Mutations in a minibinder against EutL

The target was the bacterial microcompartment shell protein EutL, with this sequence: MPALDLIRPSVTAMRVIASVNDGFARELKLPPHIRSLGLITADSDDVTYIAADEATKQAMVEVVYGRSLYAGAAHGPSPTAGEVLIMLGGPNPAEVRAGLDAMVASIENGAAFQWANDAENTAFLAHVVSRTGSYLSSTAGIALGDPMAYLVAPPLEATFGIDAAMKSADVQLVTYVPPPSETNYSAAFLTGSQAACKAACNAFTDAVLDIARNPVQRA

The starting design was a 64-residue minibinder: MLSREELLEIYRTILLRLKARYGNDAAKAEEYLREAYDPDFYEQLRELTSNDPEGKEIFEEIFR

Co-folded model of the target and the binder:
Amino acid sequence: MPALDLIRPSVTAMRVIASVNDGFARELKLPPHIRSLGLITADSDDVTYIAADEATKQAMVEVVYGRSLYAGAAHGPSPTAGEVLIMLGGPNPAEVRAGLDAMVASIENGAAFQWANDAENTAFLAHVVSRTGSYLSSTAGIALGDPMAYLVAPPLEATFGIDAAMKSADVQLVTYVPPPSETNYSAAFLTGSQAACKAACNAFTDAVLDIARNPVQRA
Amino acid sequence: MLSREELLEIYRTILLRLKARYGNDAAKAEEYLREAYDPDFYEQLRELTSNDPEGKEIFEEIFR
């Protein structure tokens, strides 16, 4: 039964700019405490955003740019094109390298999308960020270190699953990305205790699996 | 050229992260500030913390 099999993304390109050219730093509007950049792209945007948040906990880096790429890697201009570009900013190359190493470890070994069915055509994410770093906490408007349930699924599955998750545990919806979206996924961030976030993720997963088993529920 | 308010916000953010890394070890946090950042930026922070009441208080707030 391949349902719940992990979908491991890959880093598709990565570079360090040890000292950003002053003119380019001005164009990028980098504040003066950021002199080095770590550039990374991968073939899953949400997993990479989680990885970037891990980097902010492991090194003195900030996410100075993070955007999902329109049309995604399949329609990119090169074989190194990914689903996302992250620019980590830090004070020196050593901190930026440490941040990039943390991102690679997280992408390869951490959070991952899972298949909801044996046909491998419905993917979802239900991941507990046990302690948010500065990136996800700022994005969600929650305190540094607060736990987060990071939920992503196709629009109907996400809508149903978010309701189920919020009913199952003492969690608060702090971010909602409703349909439509460029990728045909919807997302939510929930916060609460780590245990509540885990329960919410489990309920979300069960809801997505339920839809995969019985997509058109008539009774 | 950063405004005073922008510089104070950056300083606070850096100190919170150093607190997370070094705990209550204020000496290690100060050593990091001096050594890891561009010297011109470090001097801006030193001017701020020497001459601005809010700048002086931020370090004590976070490392107390």

Nothing here was measured; every structure and every effect on binding is a prediction.

In the first trial, I10R+A36V+Y37N, the predicted interaction with the target was greatly weakened relative to the parent sequence, at this point the starting design. Binder Ile10 had rested against target His33, binder Tyr37 against target His33 and Pro91, and the backbone of binder Ala36 had hydrogen-bonded to target Asn92. The variant could not be placed reliably, and the loss could not be assigned to any one mutation.

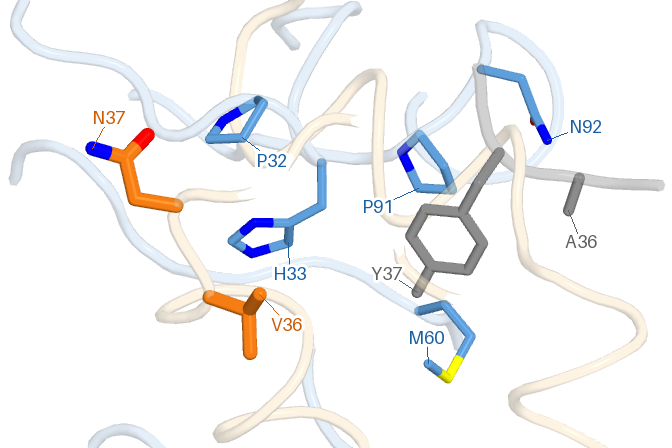
Y37N and A36V, laid onto the earlier design's pose, with old side chains gray, new ones orange and target residues, including His33, Pro91 and Asn92, blue. Here and below, any dashes link polar atoms that lie close in one sampled model; only those that persist from model to model count as bonds in the text.

The I10Y+R21I+A36S variant was built from the same parent sequence and was predicted to be the weaker binder. Besides altering positions 10 and 36, it removed binder Arg21, on helix 1, which had formed a salt bridge with target Glu95. Isoleucine cannot supply that charge, but with several mutations and an uncertain pose, the cause stayed open.

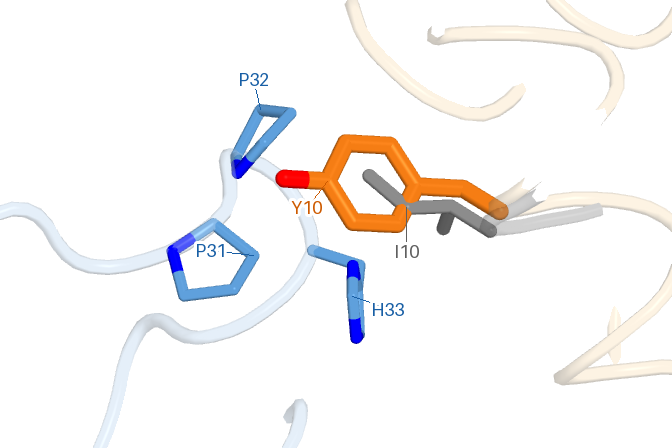
I10Y beside target Pro31, Pro32 and His33.

Predicted affinity for the Y32R variant went down. Binder Tyr32, on helix 2, had lain against target Met60 and hydrogen-bonded to target Glu95. Arginine could in principle pair with that glutamate, but no dependable pose emerged. The site probably suited a flat ring against the methionine better than a flexible, charged chain.

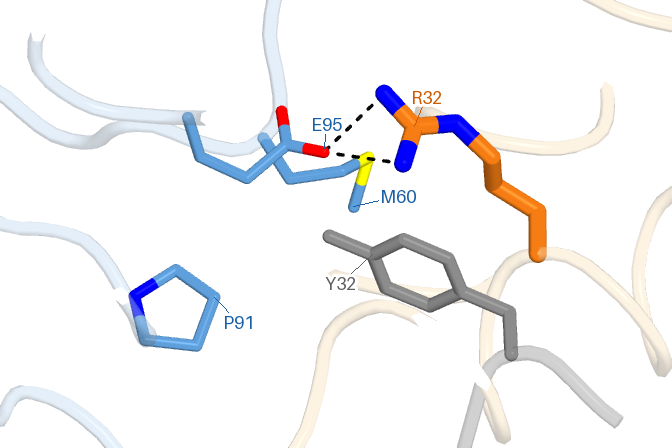
Y32R with target Met60, Pro91 and Glu95.

For F41D, the model gave impaired binding to the target. Binder Phe41, on helix 3, had covered target Pro32 and His33, whose rings offer good surfaces for an aromatic side chain. The variant's placement was uncertain, but a short, charged aspartate would be unlikely to replace that packing.

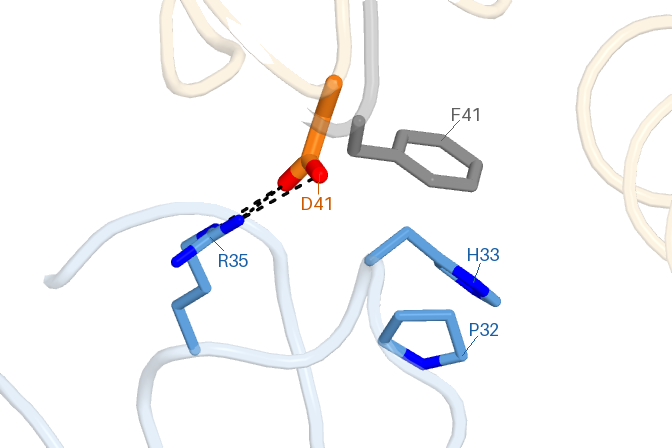
F41D near target Pro32, His33 and Arg35.

Next to the parent sequence, the R21Q variant was predicted to bind far worse. Glutamine can donate hydrogen bonds but is neutral, so it could not reproduce the salt bridge from binder Arg21 to target Glu95. That loss plausibly contributed, although there was no trustworthy structure to confirm it.

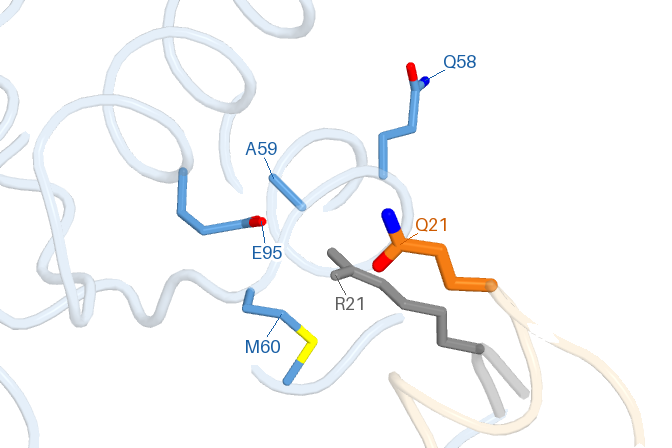
R21Q with target Gln58, Ala59, Met60 and Glu95.

In this model, R17Y appeared to leave the binder worse at binding the target. Binder Arg17, on helix 1, had run alongside target Met60 and hydrogen-bonded to the target's Val61 backbone and Ser134. The tyrosine variant found no clear pose. A rigid, neutral ring may have been a poor substitute for a flexible chain with a positive tip.

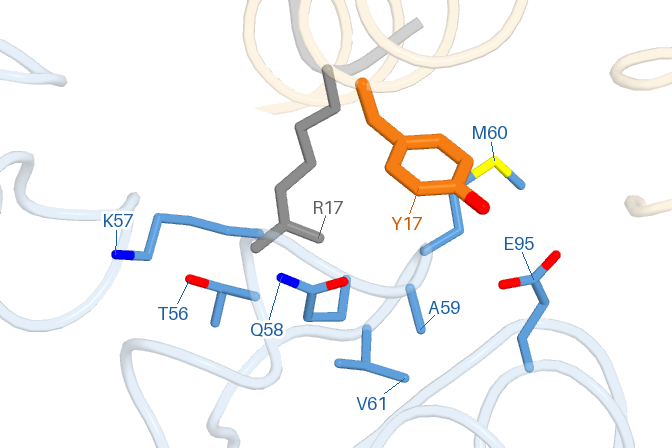
R17Y beside the target stretch from Thr56 to Val61, with Glu95.

In the R21G variant, the computed interaction with the target was weakened. Glycine removed the side chain that had paired with target Glu95 and may also have loosened binder helix 1. The pose was unresolved, so contacts could not explain why glycine cost less than glutamine.

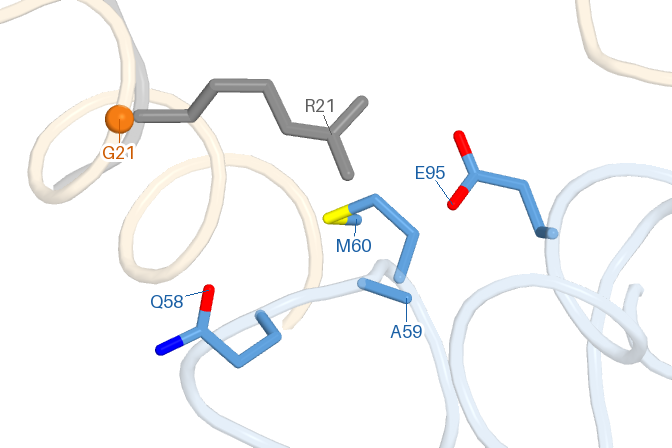
R21G with target Gln58, Ala59, Met60 and Glu95.

The Y37D variant, built from the still unchanged parent sequence, was the weaker binder in the prediction. Binder Tyr37, in the loop after helix 2, had spanned target His33 and Pro91. Aspartate could not be positioned with confidence and presumably lacked the broad surface needed to reach both. The same limitation may have applied to asparagine in the first trial.

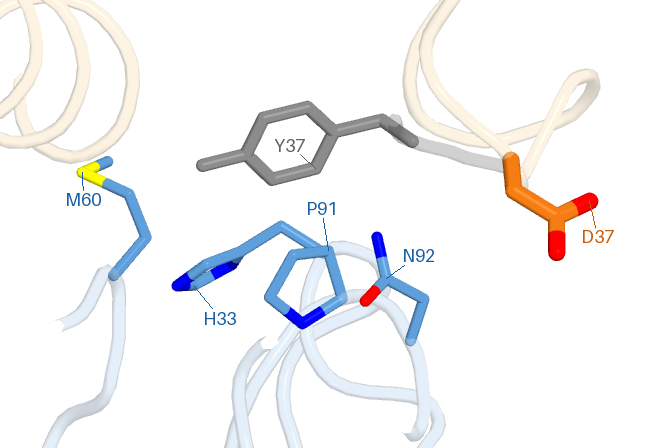
Y37D, laid onto the earlier design's pose, with target His33, Met60, Pro91 and Asn92.

Predicted affinity for the L18F variant stayed about the same. Binder Leu18, on helix 1, had packed against target Met60, whereas phenylalanine only grazed it. Meanwhile, binder Arg21 gained a hydrogen bond to the backbone of target Gln58 and packing against target Gln58 and Ala59. These changes may have offset each other, and the parent sequence kept leucine.

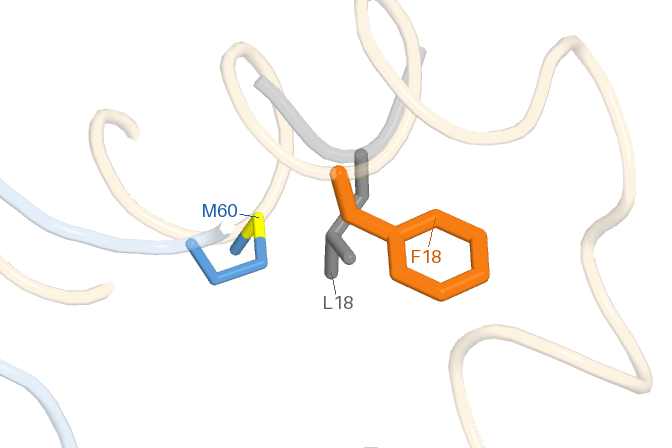
L18F next to target Met60.

For R17K, the model gave improved binding to the target. Like arginine, binder Lys17 lay against target Met60 and hydrogen-bonded to the backbone of target Val61, but it exchanged the bond to target Ser134 for one to the backbone of target Thr56. Elsewhere, binder Ile14 lost its contact with target His33. Lysine's compact charged tip may have fitted among the backbone carbonyls better than arginine's broad one. R17K was carried into the parent sequence.

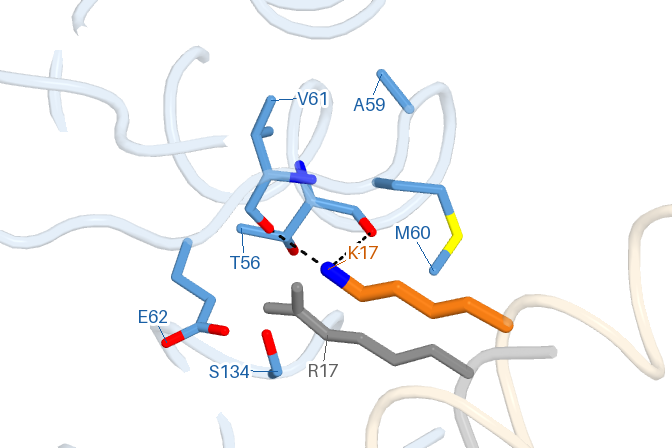
R17K among target Thr56, Met60, Val61 and Ser134.

Next to this new parent sequence, the A36M variant was predicted to bind about equally well. Binder Ala36, at the end of helix 2, by now made only glancing contact with target Pro91 and Asn92, and methionine did no more. The longer side chain apparently found nothing useful to rest on and was not kept.

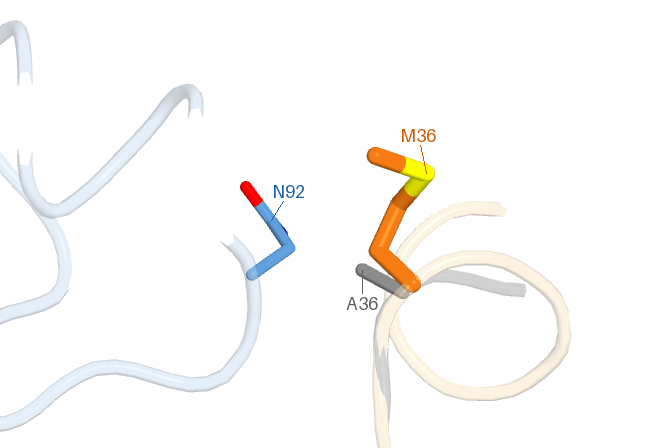
A36M beside target Asn92.

In this model, A36G appeared to leave the binder better at binding the target. The backbone of binder Gly36 hydrogen-bonded to target Asn92, restoring a contact seen in the starting design, and binder Tyr32 also gained a hydrogen bond to that asparagine. Glycine's small size and backbone freedom probably allowed a closer approach than alanine or methionine did. A36G joined R17K in the parent sequence.

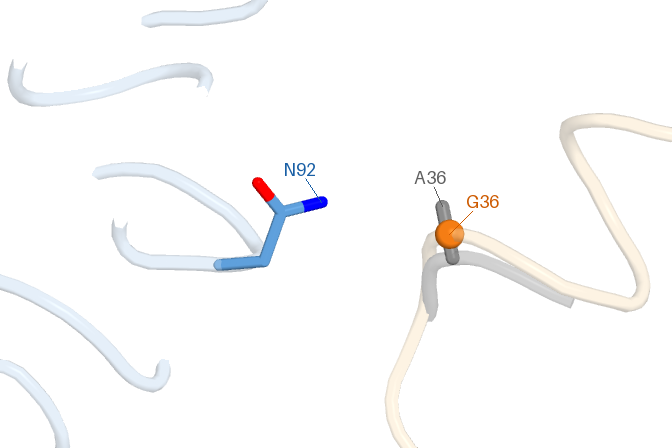
A36G beside target Asn92.

In the R21K variant, the predicted interaction with the target was sharply weakened. Binder Lys21 still formed the salt bridge with target Glu95, so the contacts did not explain the drop. Taken with the glutamine and glycine trials, this suggested that charge alone was insufficient and that arginine's reach or flat guanidinium group mattered. Arg21 stayed in the binder.

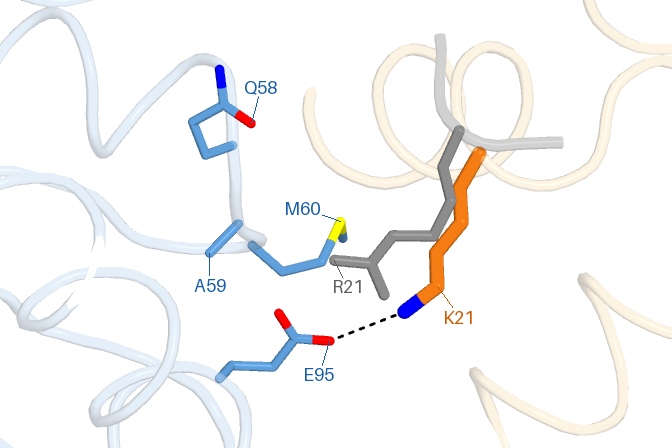
R21K with target Gln58, Ala59, Met60 and Glu95.

The L2Y+I10S+S50E variant was built from the parent sequence and was predicted to be the stronger binder. Binder Tyr2, in the opening loop, rested on target Pro32 as leucine had. Binder Ser10, on helix 1, kept the packing against target His33 and added a hydrogen bond to it. Position 50, on binder helix 3, had no persistent target contact as either serine or glutamate. New packing also appeared between binder Glu6 and target Pro32, binder Thr13 and target His33, and binder Arg21 and target Met60. The smaller serine may have let helix 1 settle closer, but no trial isolated it. All three mutations were carried forward.

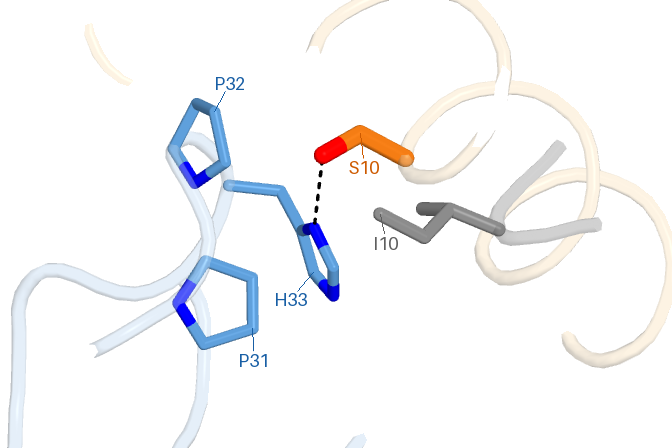
I10S beside target Pro31, Pro32 and His33.

Predicted affinity for the A20E variant was essentially unchanged. Binder Ala20, on helix 1, had made no lasting contact with the target, and glutamate merely brushed target Leu144. A carboxylate has little to gain from a nonpolar side chain, which may explain the neutral result. The mutation was not kept.

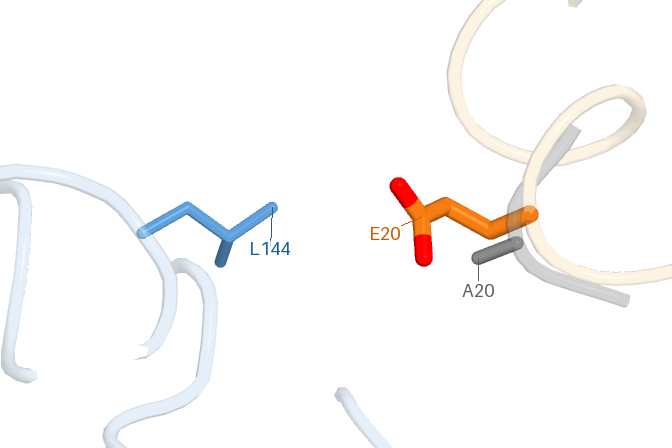
A20E near target Leu144.

The best design overall carried L2Y+I10S+R17K+A36G+S50E. It was predicted to bind far better than the starting design, with a confidently modelled interface, and had this sequence: MYSREELLESYRTILLKLKARYGNDAAKAEEYLREGYDPDFYEQLRELTENDPEGKEIFEEIFR

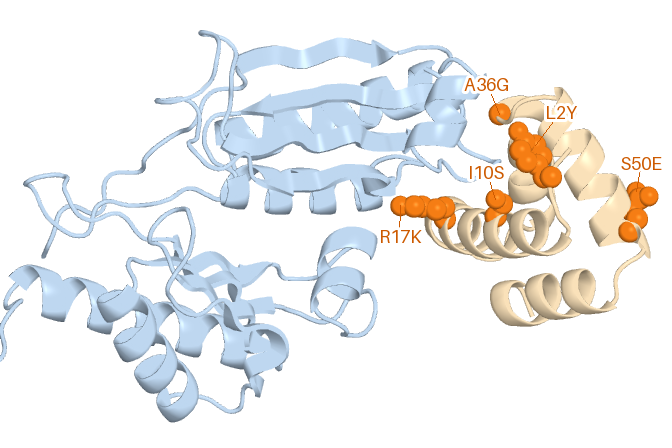
The whole final complex, with the target pale blue, the binder pale orange and the side chains that differ from the start as orange spheres.

Around target Met60, the predictions favored particular positive side chains: lysine at binder position 17, reaching the backbone of target Thr56 and Val61, and arginine at position 21, pairing with target Glu95. The two were not interchangeable. They also favored tyrosine at binder position 32, combining packing on Met60 with hydrogen bonds to target Asn92 and Glu95, and glycine at position 36, presenting its backbone to Asn92. Leucine and phenylalanine served about equally at binder position 18.

Around target Pro32, His33 and Pro91, the predictions favored keeping the aromatic binder residues Tyr37 and Phe41. Binder Tyr2 and the small, hydrogen-bonding Ser10 also suited this patch, though they were supported only as a set with Glu50. The changes to avoid, on these predictions, were replacing binder Arg21, even with lysine, putting tyrosine at position 17, and exchanging the rings at 32, 37 or 41 for charged side chains like those tried. Extra bulk at binder positions 18, 20 and 36 brought no predicted gain.